Editing an antibody Fv against an RpiR family regulator

The target is an RpiR family transcriptional regulator from Ligilactobacillus saerimneri, possibly a single domain of it.

Target sequence: MNDQNIINVIYSKLAGMRPTDQKIAQVLLEDPTRAVDFTISQLARLATVSDASVTRFCKSLALTGFHQLKIELAKAANDQTNYYQQVNADNIQKSIG

Starting Fv: VH: QVQLVQSGAEVKKPGSSVKVSCKASGYTFTDFEMHWVRQAPGQGLEWMGWIFPLFGDTQYNEKFKGRVTITADKSTSTAYMELSSLRSEDTAVYYCARFDDGDEYWGQGTTVTVSS VL: DIQMTQSPSSLSASVGDRVTITCKASQNISSFLAWYQQKPGKAPKSLISSASKLISGVPSRFSGSGSGTDFTLTISSLQPEDFATYFCQQDYSDEITFGQGTKVEIK

Co-folded model of the target and the binder:
Amino acid sequence: MNDQNIINVIYSKLAGMRPTDQKIAQVLLEDPTRAVDFTISQLARLATVSDASVTRFCKSLALTGFHQLKIELAKAANDQTNYYQQVNADNIQKSIG
Amino acid sequence: QVQLVQSGAEVKKPGSSVKVSCKASGYTFTDFEMHWVRQAPGQGLEWMGWIFPLFGDTQYNEKFKGRVTITADKSTSTAYMELSSLRSEDTAVYYCARFDDGDEYWGQGTTVTVSS
Amino acid sequence: DIQMTQSPSSLSASVGDRVTITCKASQNISSFLAWYQQKPGKAPKSLISSASKLISGVPSRFSGSGSGTDFTLTISSLQPEDFATYFCQQDYSDEITFGQGTKVEIK
Repeated sequence: MNDQNIINVIYSKLAGMRPTDQKIAQVLLEDPTRAVDFTISQLARLATVSDASVTRFCKSLALTGFHQLKIELAKAANDQTNYYQQVNADNIQKSIG
Repeated sequence: QVQLVQSGAEVKKPGSSVKVSCKASGYTFTDFEMHWVRQAPGQGLEWMGWIFPLFGDTQYNEKFKGRVTITADKSTSTAYMELSSLRSEDTAVYYCARFDDGDEYWGQGTTVTVSS
Repeated sequence: DIQMTQSPSSLSASVGDRVTITCKASQNISSFLAWYQQKPGKAPKSLISSASKLISGVPSRFSGSGSGTDFTLTISSLQPEDFATYFCQQDYSDEITFGQGTKVEIK
């Protein structure tokens, strides 16, 4: 479990979530790379839930709160970013050369 | 360990207001909803509302029609519930509670008696 | 809001009896149902969460079952300390509601 990124954890739990938790999960899953930069209020507004609901969502994932969710989202994004940066770097080198 | 310590019993006249306090310790006060639940003599539990202290977000049971105000003071880790325009049927024990998926903590209760 | 209806409102039972209390939700709440025990003059105490999860420290004679709209709390062999009022509670929605309670009395 600690080895899985948070996006995969959310996918695996999605069907069993409360309705408000599913709304939050859907926003995160629709654009995981953008989700790294959300404030708690931005996520709450996009999901049409309260800020407190976002904190409850985080706790349902065994996280201490939104701060820890942000850390886990950033870890998941860095893994994807490193992959995309590697691919883009290769493409730039080909076009120059 | 988590503790919720409430203010003492109150005797009030109809038409007045009461404000009950709930001081939290043993956990990060701002990270959890604080709920208020009351119980009239011989009756069941009635949820009144909650506050999320970090943001100040609240939600109230519509039954109270704006008579209830729930607030929090983050600097003292204390939640408050104020019920206005008191009626005799508001006589009850008022509890604060932190619910967390069956891992809940309740205050000791505050008896509010509304009588002429 | 989601209404929670308990049956029966009260019952009388003897030590050793099997006791069954039901709770019906006005709409599907999946398994987001908790059971509480309350003794006179005391705050409620959690017994069961998520319909069937026994809370740590609660005796194994307590069990919960059900999902959707119909839920059951069972006490397999009633003990003297179990005479109390029992409540169900849903937290599927953001507005918490409780059942009206079932008082379990000694016969």

The site takes in target residues Ala15 to Thr20, Ile40, Ser50 to Ser53, Thr55, Arg56, Lys59, Ser60 and Thr64, mostly in helices. Binder residues carry the prefix VH or VL, and numbering is sequential along each chain. All structures and binding outcomes here are computer predictions, not measurements. The starting Fv, which has no dependable placement on the target, is the initial parent sequence.

Trial 1. The edit is VH phenylalanine 55 to isoleucine, in CDR-H2, where the old ring has no assignable contacts. The variant comes out behind in the prediction and is dropped. Its placement is also uncertain, so contacts cannot explain the loss.

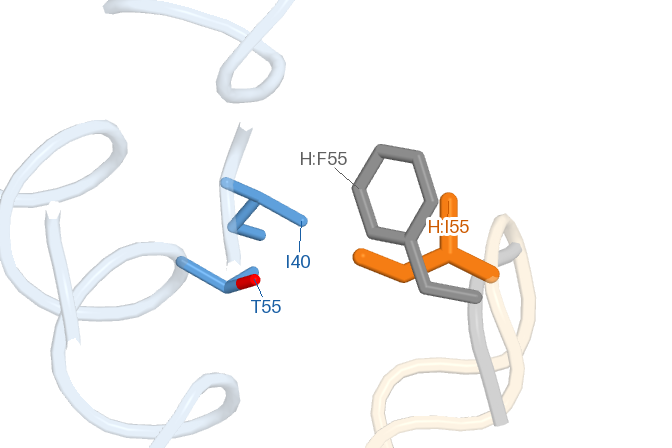
VH phenylalanine 55 to isoleucine near target Ile40 and Thr55, with the old binder laid onto the new pose (old side chain gray, new orange, target blue). The close-ups each come from a single predicted structure, whose polar contacts are dashed; a bond that most other predictions lack is treated as absent in the text.

Trial 2. In CDR-L1, still without defined contacts, the edit is VL serine 30 to asparagine. The modelled interaction gets stronger, and this becomes the parent sequence. The Fv now docks credibly, with VL Asn30 hydrogen-bonding to the backbone of target Gly16. The amide plausibly reaches where the shorter serine cannot.

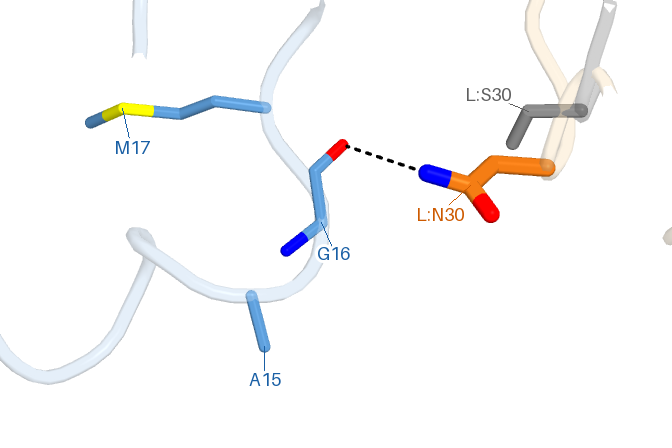
VL serine 30 to asparagine beside target Ala15, Gly16 and Met17.

Trial 3. VH aspartate 57 to tyrosine accompanies VL phenylalanine 32 to leucine, VL aspartate 91 to glutamate and VL tyrosine 92 to lysine. VH Asp57 touches target Ser50 and hydrogen-bonds to the Asp51 and Ala52 backbone, while the VL residues all contact target Arg18. The set is predicted to be severely damaging. The docking becomes unreliable, perhaps because both patches are disturbed together.

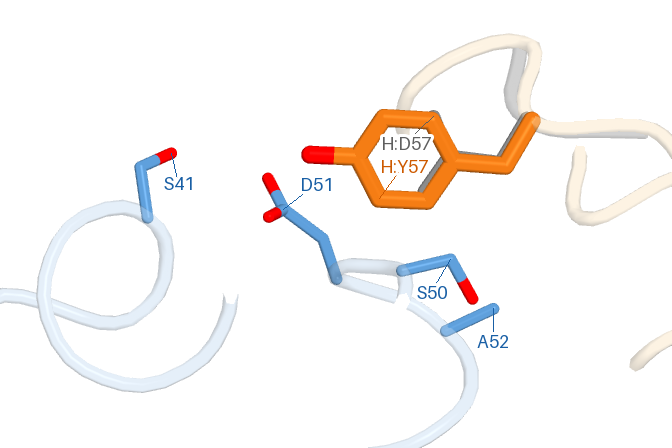
VH aspartate 57 to tyrosine, laid onto the earlier pose near target Ser50, Asp51 and Ala52.

Trial 4. VL asparagine 30 to phenylalanine replaces the hydrogen-bond partner of target Gly16. The variant is expected to be a much weaker binder. No trustworthy pose remains, suggesting that a bulky nonpolar ring cannot stand in for an amide against this backbone.

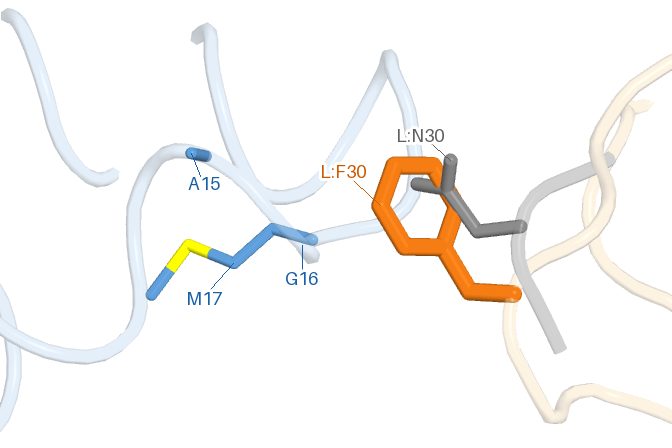
VL asparagine 30 to phenylalanine beside target Ala15, Gly16 and Met17.

Trial 5. The edits are VH phenylalanine 32 to tyrosine, VH phenylalanine 52 to tyrosine, VL asparagine 30 to arginine and VL serine 93 to glycine. The old residues respectively graze target Lys59, rest on Ala52 and Thr55, bond to Gly16 and brush Arg18. The modelled interaction gets far weaker. The Fv has no settled position; losing VL Asn30 may contribute, but that edit is not isolated.

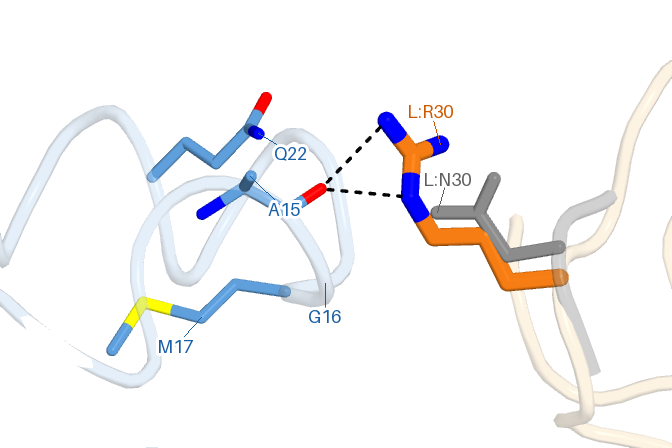
VL asparagine 30 to arginine near target Ala15, Gly16, Met17 and Gln22.

Trial 6. VH phenylalanine 52 to glutamine replaces a CDR-H2 ring lying against target Ala52 and Thr55. The edit is predicted to be advantageous and is kept. VH Gln52 retains only the Ala52 contact, so a slimmer, polar side chain may fit this helix better than a ring.

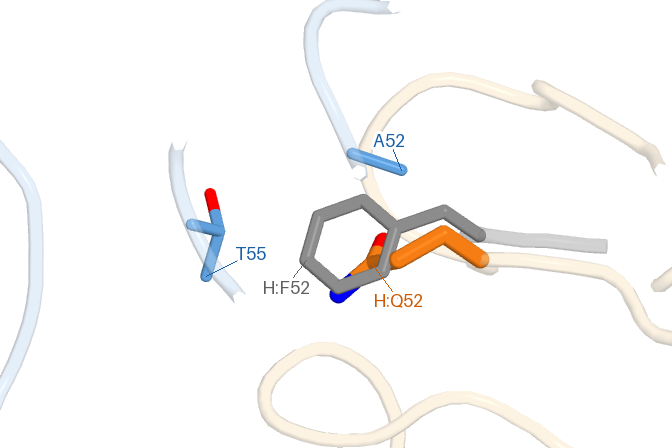
VH phenylalanine 52 to glutamine with target Ala52 and Thr55.

Trial 7. VL aspartate 91 to tyrosine alters a CDR-L3 residue holding target Arg18 by a salt bridge and a backbone hydrogen bond. The prediction is about level, and the parent sequence stays. The backbone bond survives, while the backbones of VL Tyr92 and VL Ser93 and the carboxylate of VL Asp94 newly engage Arg18, possibly offsetting the lost bridge.

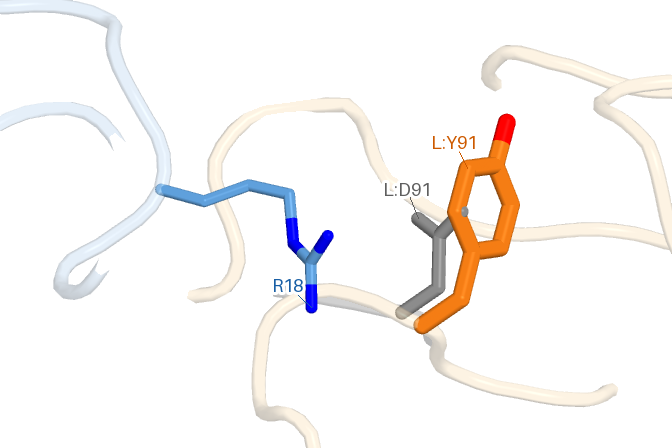
VL aspartate 91 to tyrosine with target Arg18.

Trial 8. VH leucine 54 to methionine and VH aspartate 101 to glutamine join VL phenylalanine 32 to histidine. Only VL Phe32 has persistent contacts, along target Gly16, Met17 and Arg18. The variant comes out ahead in the prediction and becomes the parent sequence. VL His32 stays against Arg18 and hydrogen-bonds to the Gly16 backbone, VL Asn30 bonds to the Ala15 backbone, and VH Gln101 meets Lys59. Histidine offers both a flat ring and polar nitrogens, which may suit this spot, though the credit belongs to the set.

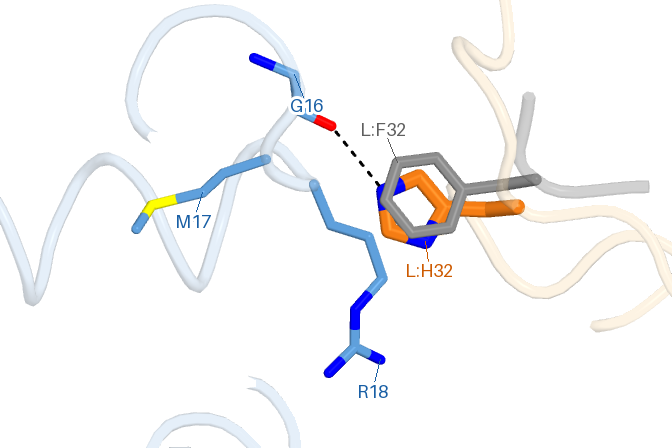
VL phenylalanine 32 to histidine with target Gly16, Met17 and Arg18.

Trial 9. VL glutamate 95 to alanine removes a CDR-L3 charge with no regular target partner. The edit is predicted to be tolerated, without gain, and is not kept. The alanine is equally unengaged, and new bonds from VL Tyr92 and VL Asp94 to target Arg18 bring no evident benefit.

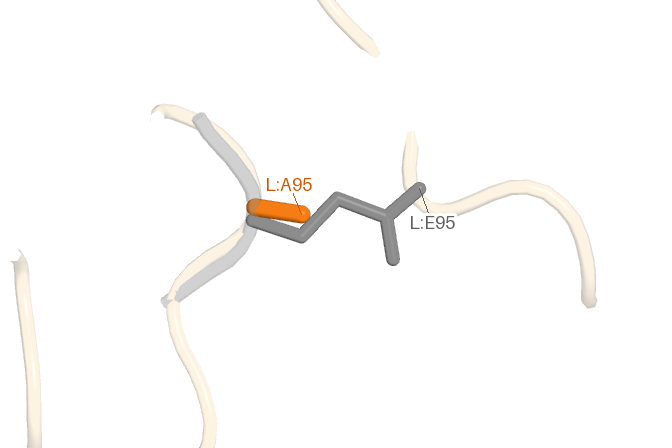
VL glutamate 95 to alanine, with no target residue close enough to draw.

Trial 10. VH aspartate 57 to glutamate comes with VL isoleucine 55 to valine and VL glutamate 95 to alanine. Only the aspartate engages the target, at Ser50 through Ala52. Predicted binding is essentially unchanged, and the parent sequence stands. VH Glu57 hydrogen-bonds to Ser50 and the Ala52 backbone. CDR-L3 gains bonds to target Arg18 while VH Asp31 loses its bond to Lys59, perhaps an even trade.

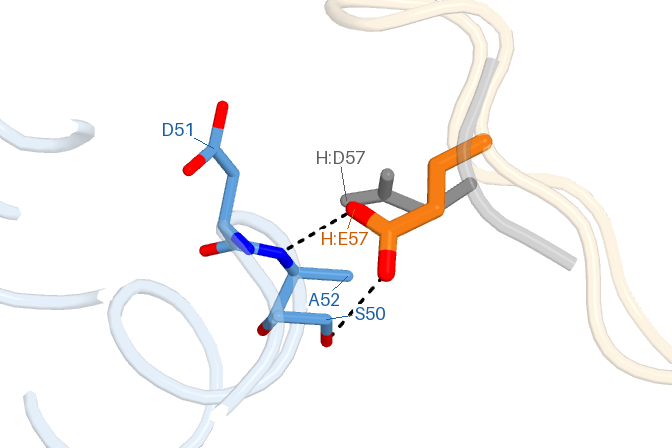
VH aspartate 57 to glutamate with target Ser50, Asp51 and Ala52.

Trial 11. VL serine 93 to aspartate adds charge at a position without lasting contacts. The variant ties in the prediction and is set aside. VL Asp93 stays off the target, although VL Asp94 gains a salt bridge to target Arg56.

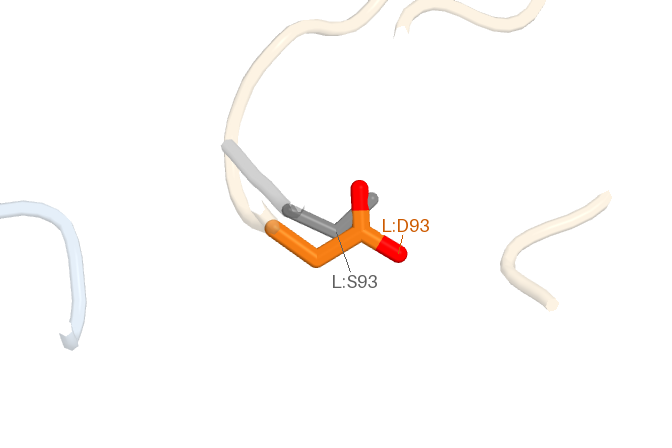
VL serine 93 to aspartate, with no target residue in drawing range.

Trial 12. VL aspartate 94 to tyrosine changes a residue that only grazes target Thr20. The modelled interaction gets much weaker. The Fv loses its defined placement, which so light a contact hardly explains. The ring may be too large, or an acid may be needed near target Arg18 and Arg56.

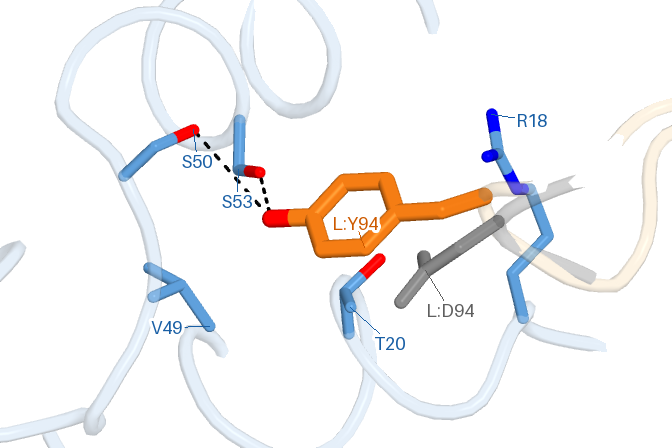
VL aspartate 94 to tyrosine near target Arg18, Thr20, Ser50 and Ser53.

Trial 13. The edits are VH aspartate 57 to glutamate, VH phenylalanine 99 to leucine, VH aspartate 100 to serine and VL isoleucine 96 to proline. VH Asp57 contacts target Ser50 through Ala52, VH Asp100 pairs with Lys59, and the others lack stable partners. Expected to be a stronger binder, this becomes the parent sequence. VH Glu57 bonds to Ser50 and the Ala52 backbone, and VL Asp94 bridges to Arg56, while bonds to Lys59 and Ala15 disappear. Both new features appear in earlier ties, so the advantage may depend on the combination.

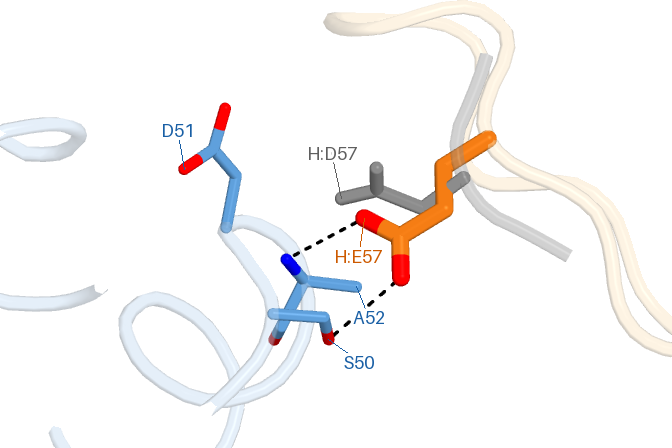
VH aspartate 57 to glutamate beside target Ser50, Asp51 and Ala52.

Trial 14. VH glutamate 104 to aspartate, VL serine 93 to aspartate and VL glutamate 95 to alanine all affect residues without sustained target contact. Together they are predicted to be advantageous and are carried forward. The new residues also stay clear. VH Gln101 now touches target Ser60, and VL Asp94 loses its packing against Arg56 but keeps the bridge. Both VL edits are neutral singly on an earlier parent sequence, and the contacts leave the gain unexplained.

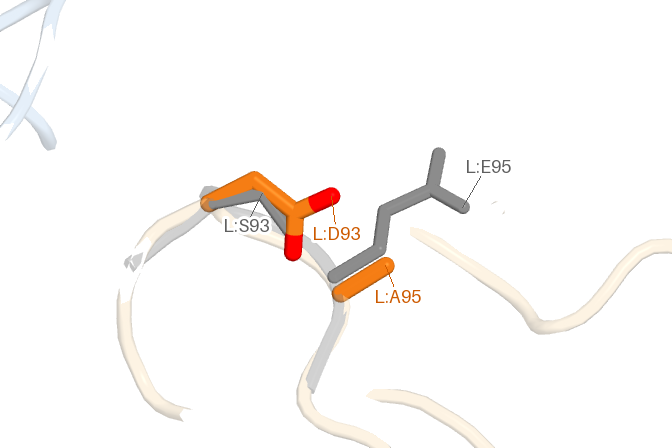
VL serine 93 to aspartate and VL glutamate 95 to alanine, with no target residue near enough to show.

Trial 15. VH glutamine 52 to phenylalanine is combined with VL serine 31 to arginine, VL histidine 32 to tyrosine and VL isoleucine 55 to valine. Of these, VH Gln52 touches target Ala52 and VL His32 engages Gly16 and Arg18. The variant falls far behind in the prediction. VL Tyr32 bonds to the Arg18 backbone instead of Gly16. VH Phe52 reaches Thr55 as VH Phe55 leaves it, and VH Glu57 loses packing against Ala52. Crowding in CDR-H2 and the lost Gly16 bond may both contribute.

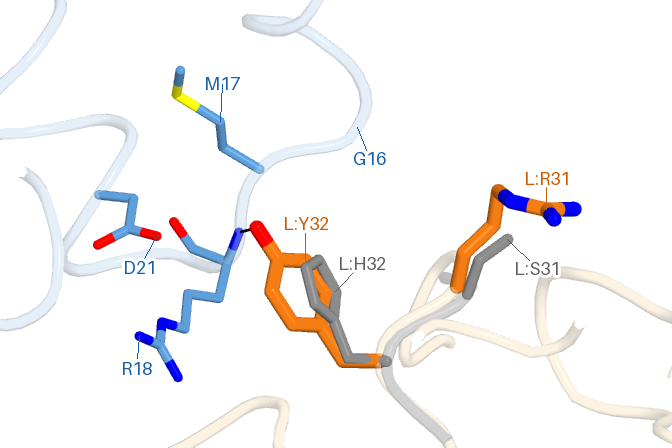
VL histidine 32 to tyrosine and VL serine 31 to arginine near target Gly16, Met17, Arg18 and Asp21.

Trial 16. VH phenylalanine 32 to tyrosine, VL asparagine 30 to leucine and VL aspartate 91 to tyrosine replace residues touching target Lys59, Gly16 and, faintly, Arg18. A much weaker binder is expected. The Fv docks differently, with VH Tyr32 against Ala15 and Gly16, VL Tyr91 brushing Pro19 and VL Leu30 disengaged. This again fits a role for VL Asn30 without isolating it.

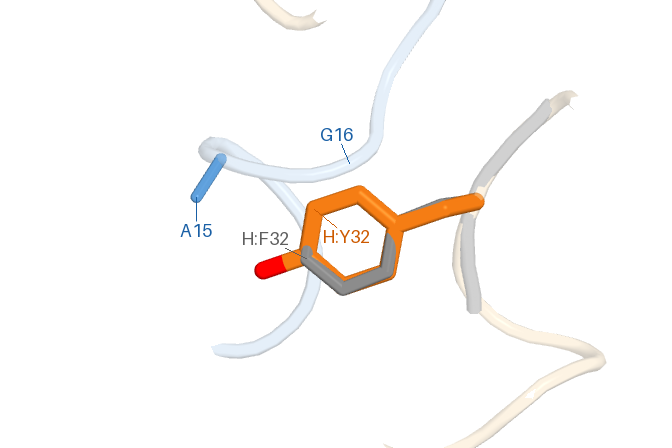
VH phenylalanine 32 to tyrosine near target Ala15 and Gly16, with the old binder laid onto the new pose.

Trial 17. VH phenylalanine 55 to valine replaces a ring spanning target Ile40, Asp51, Ala52 and Thr55. The edit is predicted to be severely damaging. Valine reaches only Asp51. Together with the isoleucine result, this suggests that smaller branched side chains cannot cover the patch.

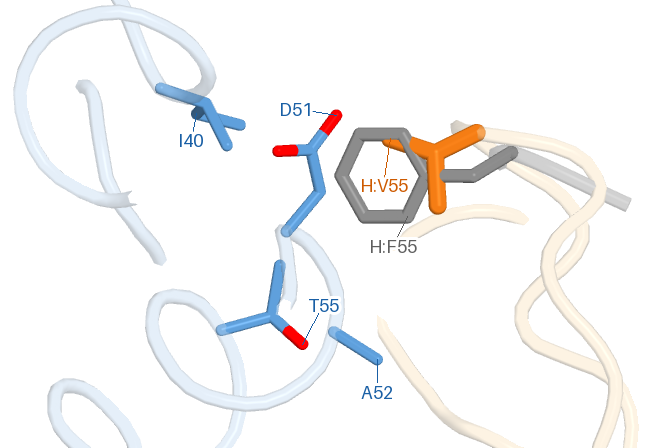
VH phenylalanine 55 to valine with target Ile40, Asp51, Ala52 and Thr55.

The best design comes from trial 14, with a confidently modelled interface and predicted binding far ahead of the start. It carries VH Gln52, Met54, Glu57, Leu99, Ser100, Gln101 and Asp104, and VL Asn30, His32, Asp93, Ala95 and Pro96.

Final Fv: VH: QVQLVQSGAEVKKPGSSVKVSCKASGYTFTDFEMHWVRQAPGQGLEWMGWIQPMFGETQYNEKFKGRVTITADKSTSTAYMELSSLRSEDTAVYYCARLSQGDDYWGQGTTVTVSS VL: DIQMTQSPSSLSASVGDRVTITCKASQNINSHLAWYQQKPGKAPKSLISSASKLISGVPSRFSGSGSGTDFTLTISSLQPEDFATYFCQQDYDDAPTFGQGTKVEIK

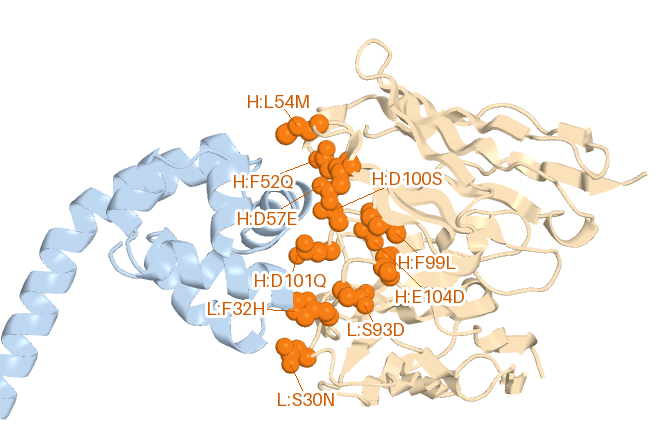
The whole complex, with the target pale blue, the binder pale orange and side chains that differ from the start as orange spheres.

Along target Gly16 to Pro19, the predictions favor modestly sized hydrogen-bonding side chains: VL Asn30 and, with less direct support, VL His32, while the ring of VL Tyr92 covers Arg18 and Pro19. Around target Ala52, they favor a broad aromatic at VH Phe55 beside the slimmer VH Gln52, with VH Trp50 adding packing and an acid at VH position 57 accepting hydrogen bonds. Target Arg56 pairs with the acids VH Glu33 and VL Asp94, while VH Phe32 and VH Gln101 rest against target Lys59 and Ser60.

The predictions disfavor shrinking VH Phe55 or putting a large ring at VL position 30, VL position 94 or VH position 52. An extra salt bridge alone does not reliably strengthen the modelled interaction.